# Mutating a nanobody against an Immunity protein 35 domain-containing protein

Target, an Immunity protein 35 domain-containing protein from Alphaproteobacteria (possibly a single domain): MNEETATAAFTAFLVRKQTALGEELGRVPIPAERLSAGWAFYYQSSAYLETGNFGDQLVGLGPAVIKDDGTVIEGGSLDRQPEKLLSREG

Starting nanobody: EVQLVESGGGLVQPGGSLRLSCAASGFTLSDYYVSWVRQAPGKGLEWIGRIDTGGTISYNPSLQSLVTISRDNSKNTLYLQMNSLRAEDTATYYCAREDRRILLLDYWGQGTTVTVSS

Structure prediction before any mutation:
Amino acid sequence: MNEETATAAFTAFLVRKQTALGEELGRVPIPAERLSAGWAFYYQSSAYLETGNFGDQLVGLGPAVIKDDGTVIEGGSLDRQPEKLLSREG
Amino acid sequence: EVQLVESGGGLVQPGGSLRLSCAASGFTLSDYYVSWVRQAPGKGLEWIGRIDTGGTISYNPSLQSLVTISRDNSKNTLYLQMNSLRAEDTATYYCAREDRRILLLDYWGQGTTVTVSS
């Protein structure tokens, strides 16, 4: 899966996640991370991305992994190695 | 190996005080933003405060009068002093390190439990 397609899948995930949380979310502005068989993205509240104020930071978030087969894996704060999420079923 | 280990929790009466410790290993505490976060039973995560790499401390305004964060760099340890404790302060207290590239708390301790009860 190329980066453009993975980014589209991540954006769709982000919309679903922000609806579930009731909080506007944004992509952390770093390059998408290429994994052995997928892509990793990071995200945070739009407020924190804009302000840097500690009180706006969401806690408990982790990487979002888009596998090359199109599966979306939501990681948590303990999923520090996104490569390991590739073995998880979505 | 990055680790954070909280300690100092326990049972305390209302109006009491506790000092929690967060011992860091595998990294230098002063090189990272490090936060205190708590979770009351059945509730979401609530941040308490953060110390920056330069030693600047930021607090949740609703808790600022009840807590003091300090750091001892020679022991690589972060502290949370809590005073005038109430039943609503019953929670598991965590320290967590921020990865400034991804803007997420990437390493958490196991937590230490504080119970405020008569």

The site combines the target's helical Tyr48 and Phe54, strand residues Tyr42 and Gln44, and loop residues including Gln57, Val59, Leu61, Ser77 and Arg80. Numbering is sequential along each chain, not by an antibody scheme, and residues are the binder's unless assigned to the target. All structures and binding effects are computed, not measured.

## Trial 1: R50G

Given R50G, the variant is expected to far surpass the starting nanobody in binding. In CDR2, Arg50 hydrogen-bonds to target Tyr48 and rests against target Phe54, which glycine only grazes. However, Tyr33 now meets that ring, and the Leu105 backbone bonds to target Ser77. Removing the long side chain may let the surfaces settle together. This becomes the working design.

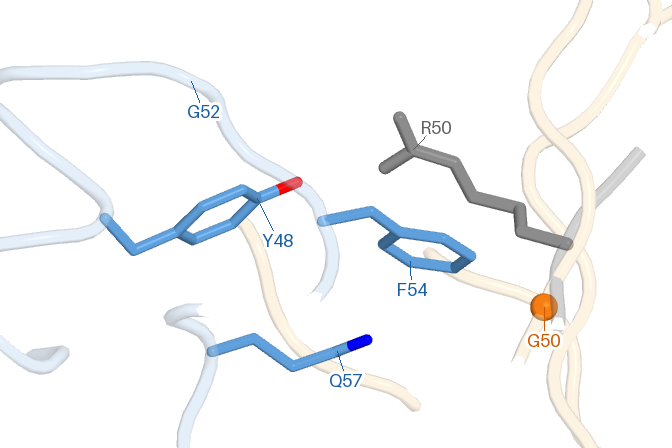
R50G near target Tyr48, Phe54 and Gln57, with the old side chain gray, the new one orange and target residues blue. Here and below, any dashes link polar atoms that lie close in one sampled model; a bond that most other predictions lack is treated as absent in the text.

## Trial 2: S35R

Predicted binding deteriorates after S35R. Ser35 in CDR1 hardly reaches the target, whereas arginine hydrogen-bonds to target Tyr48 and Gln57. Framework Val37 and Trp47 lose contact with target Val59, suggesting that the added bulk displaces useful hydrophobic packing. Ser35 stays.

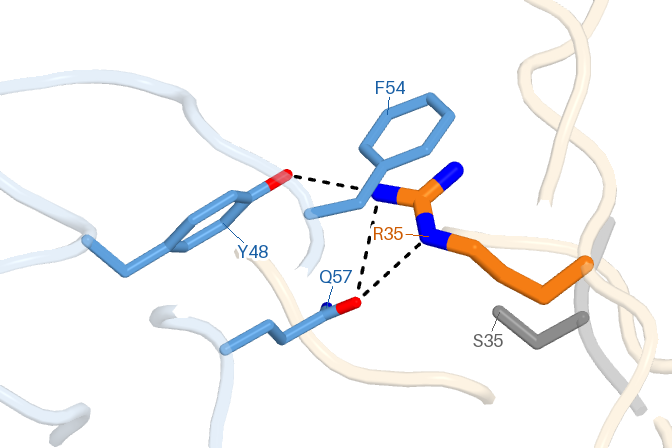
S35R with target Tyr48, Phe54 and Gln57.

## Trial 3: S35G

When S35G is introduced, the modelled complex is about as tight as before. Faint contacts with target Phe54 and Gln57 disappear, and hydrogen bonds rearrange elsewhere. The serine hydroxyl seems to contribute little, and the working design is unchanged.

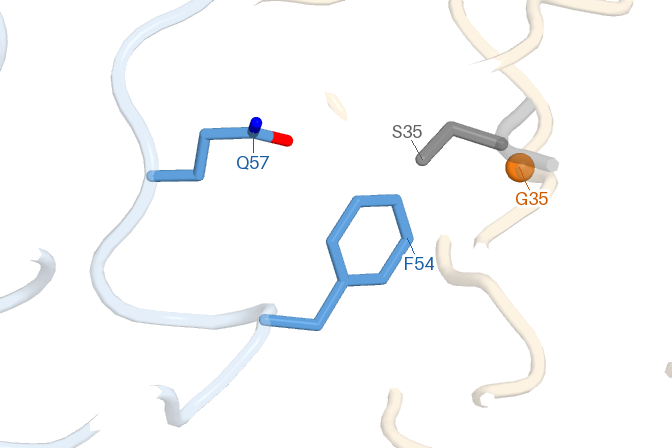
S35G beside target Phe54 and Gln57.

## Trial 4: R101F

If R101F goes ahead, the working design is predicted to remain the better binder. Arg101 in CDR3 lies against target Ile30, while phenylalanine only brushes target Val28 and Ile30. A rigid ring may follow this loop less well than a long, flexible chain.

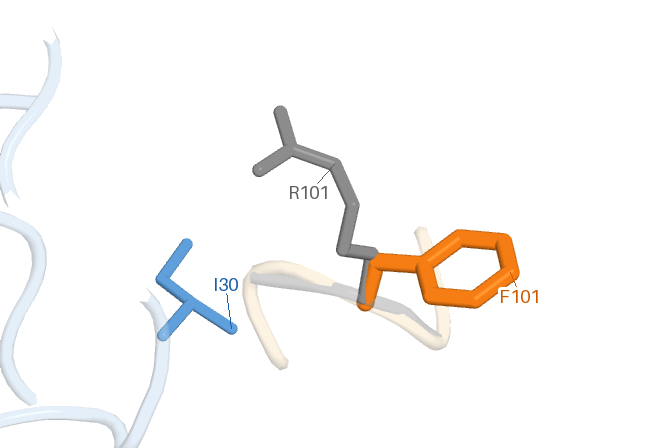
R101F beside target Ile30.

## Trial 5: L105T

Introduce L105T and the result is a steep decline in predicted binding. Leu105 in CDR3 covers target Gln57 and Val59, and its backbone bonds to target Ser77. The variant cannot be placed reliably on the target, so lost hydrophobic coverage is only a possible cause. Leu105 stays.

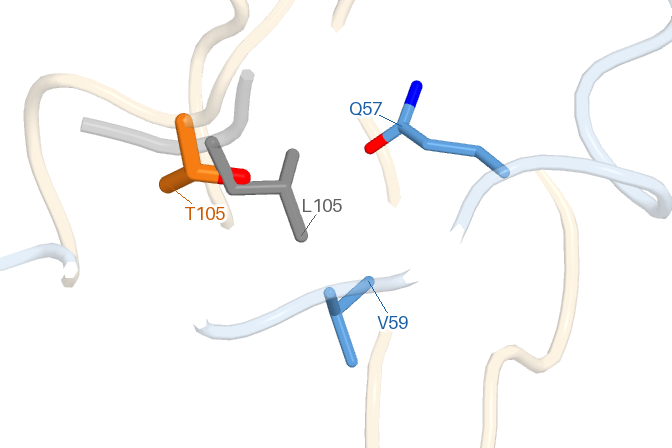
L105T with target Gln57 and Val59.

## Trial 6: V34T and S35G

Given V34T and S35G, the variant is expected to fall short of the working design. Both CDR1 positions only skim target Phe54, before and after, so their contacts offer no explanation. Since S35G alone is about neutral, the cost probably comes from the polar Thr34 or from the combination.

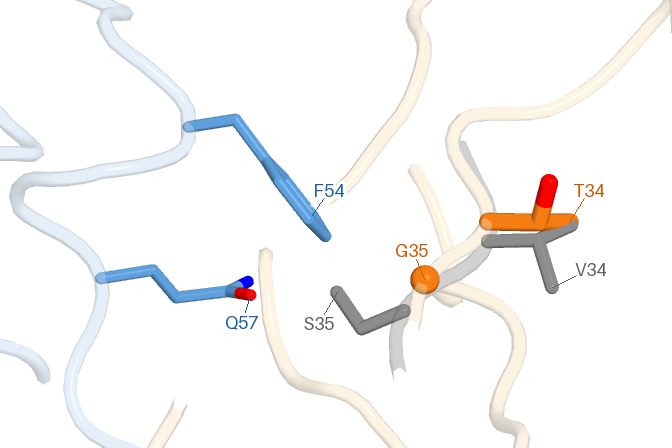
V34T and S35G near target Phe54 and Gln57.

## Trial 7: Y33Q

Computed binding remains comparable after Y33Q. Glutamine preserves this CDR1 position's contact with target Phe54 and adds a hydrogen bond to target Tyr48, while Arg100 loses its own bond to that tyrosine. Gains and losses may cancel, and the mutation is not kept.

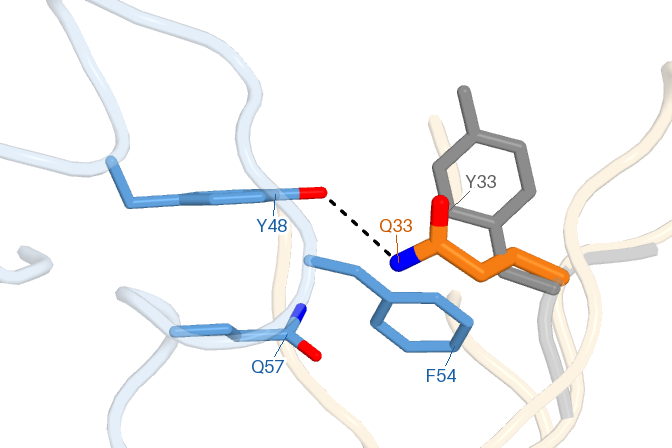
Y33Q with target Tyr48, Phe54 and Gln57.

## Trial 8: L104Y and Y107Q

When L104Y and Y107Q are introduced, the predicted complex is much weaker. Leu104 in CDR3 nestles against target Tyr42, Leu61 and Gly62, and tyrosine extends this footprint to target Pro63 and Ser77. Gln107 largely gives up the contact that the Tyr107 ring makes with target Arg80. Either crowding at 104 or the missing ring could be responsible, and both mutations are dropped.

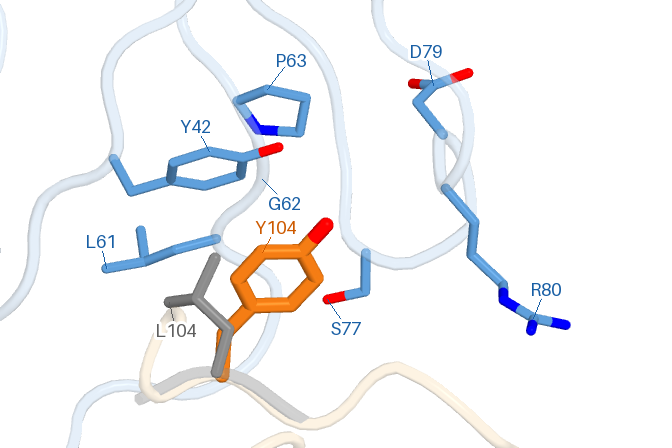
L104Y among target Tyr42, Leu61, Gly62, Pro63 and Ser77.

## Trial 9: L103T

If L103T goes ahead, the working design is expected to remain by far the better binder. This CDR3 position keeps its backbone hydrogen bond to target Gln44, but exchanges contact with target Val28 for target Tyr48. Short, polar threonine probably cannot replace leucine's hydrophobic reach.

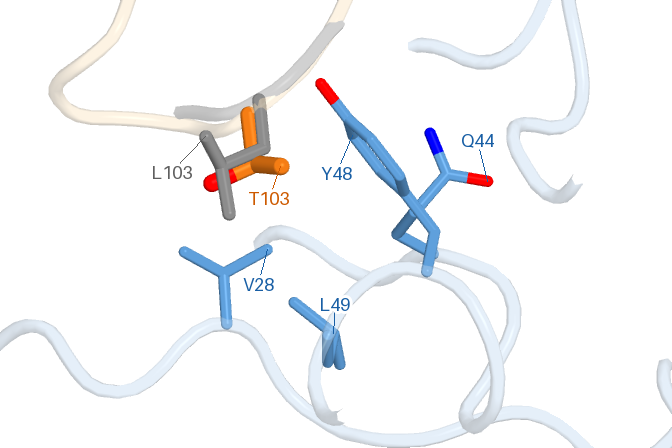
L103T with target Val28, Gln44 and Tyr48.

## Trial 10: I102D and L104E

Introduce I102D and L104E and predicted binding falls sharply. Both original CDR3 side chains lean on target Tyr42, with Leu104 also against target Leu61 and Gly62. No dependable arrangement emerges for the variant, so its contacts are unknown. Burying carboxylates on this largely nonpolar patch would plausibly be costly, and neither is kept.

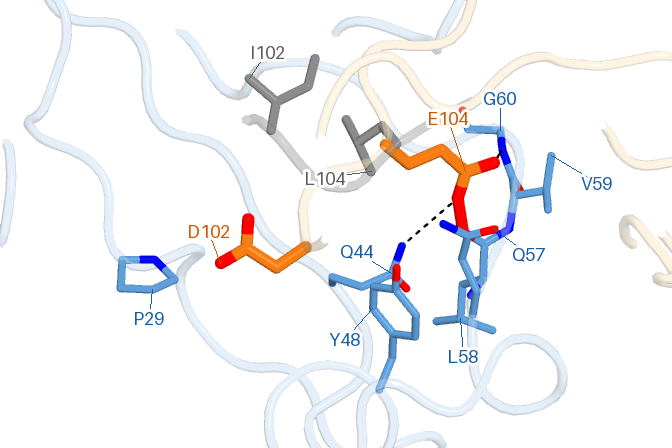
I102D and L104E with target Gln44, Tyr48, Gln57 and Val59.

## Trial 11: S35Y

Given S35Y, the variant is expected to bind less well than the working design. Tyrosine hydrogen-bonds to target Tyr48 and presses against target Phe54 and Gln57, but Trp47 loses target Val59. As with arginine, a large residue here seems to make its contacts at the framework's expense.

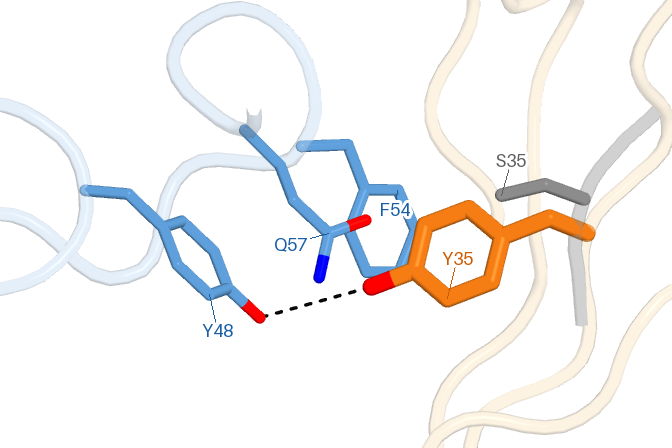
S35Y beside target Tyr48, Phe54 and Gln57.

## Trial 12: Y33I and S58D

Predicted binding improves after Y33I and S58D. Ile33 maintains the contact with target Phe54. In CDR2, Asp58 reaches the same ring where serine has no stable contact, and Asp52 joins it. A fuller enclosure of the ring may explain the gain, although neither mutation is tested alone. Both enter the working design.

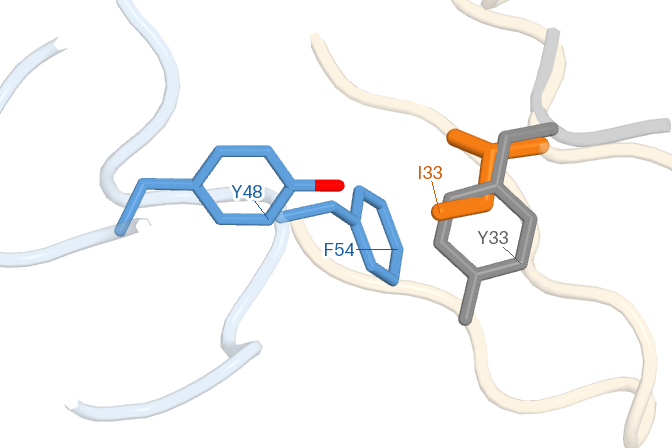
Y33I with target Tyr48 and Phe54.

## Trial 13: I33M and L104F

When I33M and L104F are introduced, the modelled complex is far weaker. Met33 still meets target Phe54, and Phe104 adds target Ser77 to leucine's contacts. However, target Gln57 loses its bond to the Leu103 backbone and its packing with Leu105. The larger ring may push CDR3 out of position, though methionine could share the blame. Neither is retained.

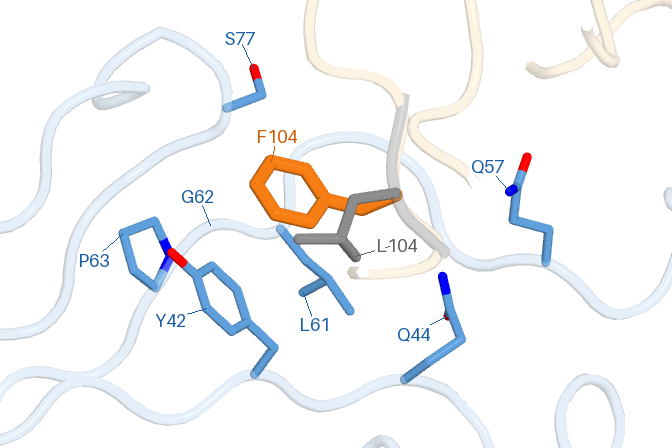
L104F among target Tyr42, Leu61, Gly62 and Ser77.

## Trial 14: D106S

If D106S goes ahead, the working design is predicted to be outperformed. Both residues at this CDR3 position lie against target Arg80. The Leu105 backbone regains its bond to target Ser77, while Glu98 and Leu103 lose hydrogen bonds. These contacts do not clearly explain the gain, but a negative charge beside the arginine appears unnecessary. Ser106 is carried forward.

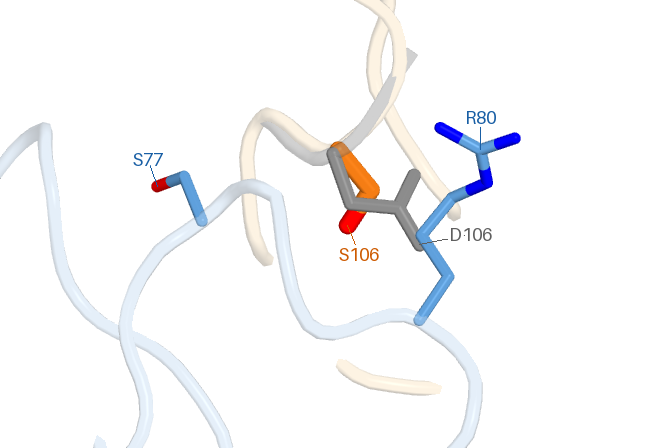
D106S near target Ser77 and Arg80.

## Trial 15: D31N and L104R

Introduce D31N and L104R and the result is a large drop in computed binding. Position 31 in CDR1 makes no lasting contact either way. Arg104 hydrogen-bonds to the backbone of target Leu61, Ser77 and Asp79 but leaves target Tyr42, and Leu103 shifts off target Val28. Burying a charge is the likelier cost, though the pair is not separated. Both are dropped.

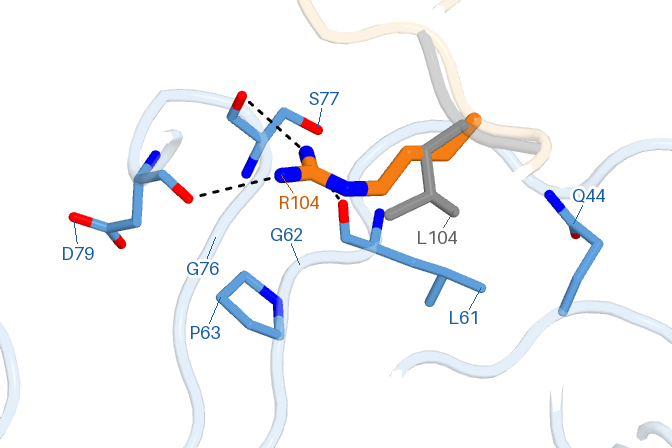
L104R with target Leu61, Gly62, Ser77 and Asp79.

## Trial 16: L105T with Ile33, Asp58 and Ser106 present

Given L105T in this background, the variant is expected to fall far short of the working design. Threonine hydrogen-bonds to target Gln57, but loses leucine's packing against target Gln57 and Val59 and the backbone bond to target Ser77. This supports the idea that a polar contact cannot replace side-chain coverage here.

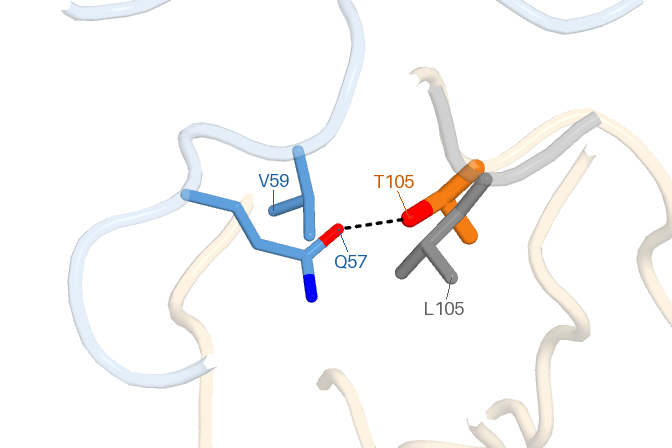
L105T beside target Gln57 and Val59.

## Trial 17: R101L

Modelled binding deteriorates after R101L. Like phenylalanine, leucine makes only glancing contact with target Val28 and Ile30. Arginine's reach or charge seems to matter more than added hydrophobicity, and Arg101 stays.

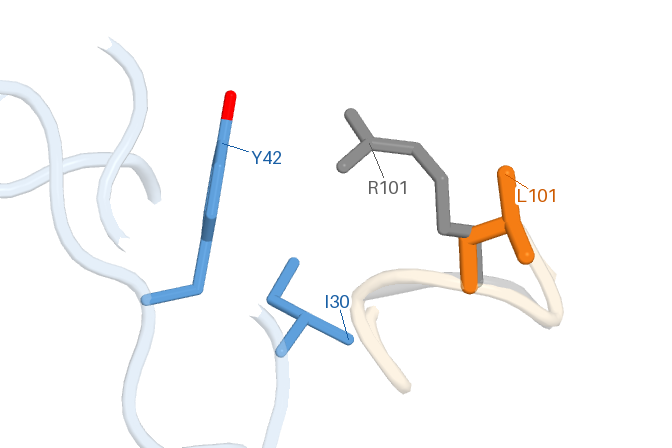
R101L near target Ile30 and Tyr42.

## Trial 18: D58N and L105Y

When D58N and L105Y are introduced, the predicted complex is tighter. Asn58 stays against target Phe54 and adds a hydrogen bond to target Asn53. Tyr105 gives up the backbone bond to target Ser77, but covers target Gln57 and Val59 while hydrogen-bonding to the glutamine. Glu98 also recovers its bonds to target Tyr48 and Gln57. Each mutation adds a polar contact while preserving packing, so either or both may help, and both are kept.

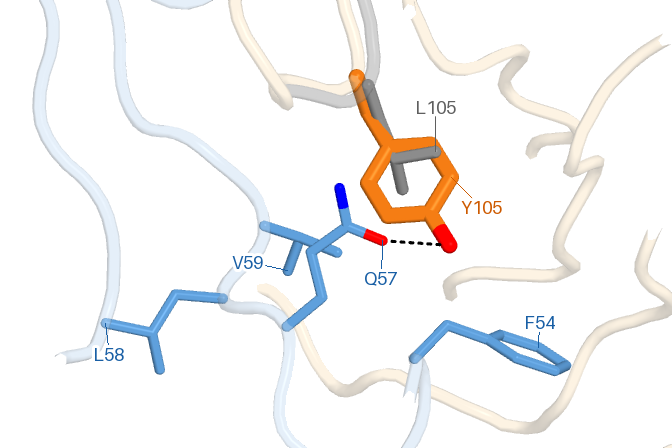
L105Y with target Phe54, Gln57 and Val59.

## The resulting design

The best design carries Y33I, R50G, S58N, L105Y and D106S, and is predicted to bind far better than the start, with a confidently modelled interface.

Final sequence: EVQLVESGGGLVQPGGSLRLSCAASGFTLSDYIVSWVRQAPGKGLEWIGGIDTGGTINYNPSLQSLVTISRDNSKNTLYLQMNSLRAEDTATYYCAREDRRILLYSYWGQGTTVTVSS

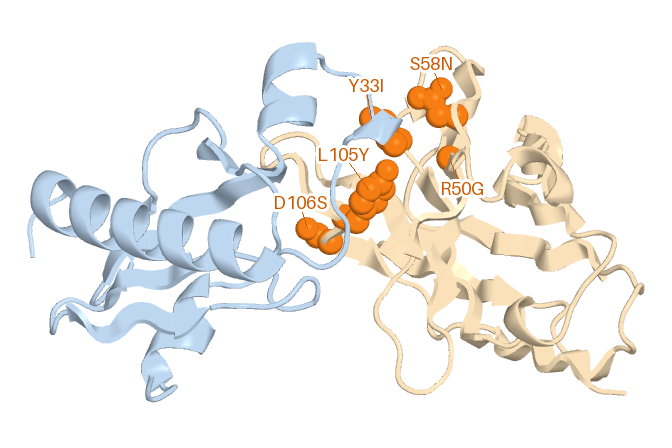
The whole final complex, with the target pale blue, the binder pale orange and side chains that differ from the start as orange spheres.

## What this target wants from a binder

The predictions favor a hydrophobic CDR3 core: Ile102 against target Tyr42, Leu103 against target Val28 and Tyr48, and Leu104 against target Leu61 and Gly62. Position 105 suits a substantial side chain, leucine or tyrosine, covering target Gln57 and Val59. Framework Val37, Leu45 and Trp47 share that valine, while Trp108 meets target Ser77. Beside target Arg80, serine is preferred to aspartate at 106, with Tyr107 alongside.

Around target Phe54, the predictions favor glycine over arginine at 50, a small residue at 35, and Ile33 and Asn58 lining the ring, although those two arrive in paired changes.

They disfavor bulk at 35, threonine at 103 or 105, and leucine or phenylalanine in place of Arg101. Every variant with an aromatic or charged residue at 104 is predicted to bind far worse, though each carries a second mutation. New hydrogen bonds seem to offer little when they cost existing hydrophobic packing.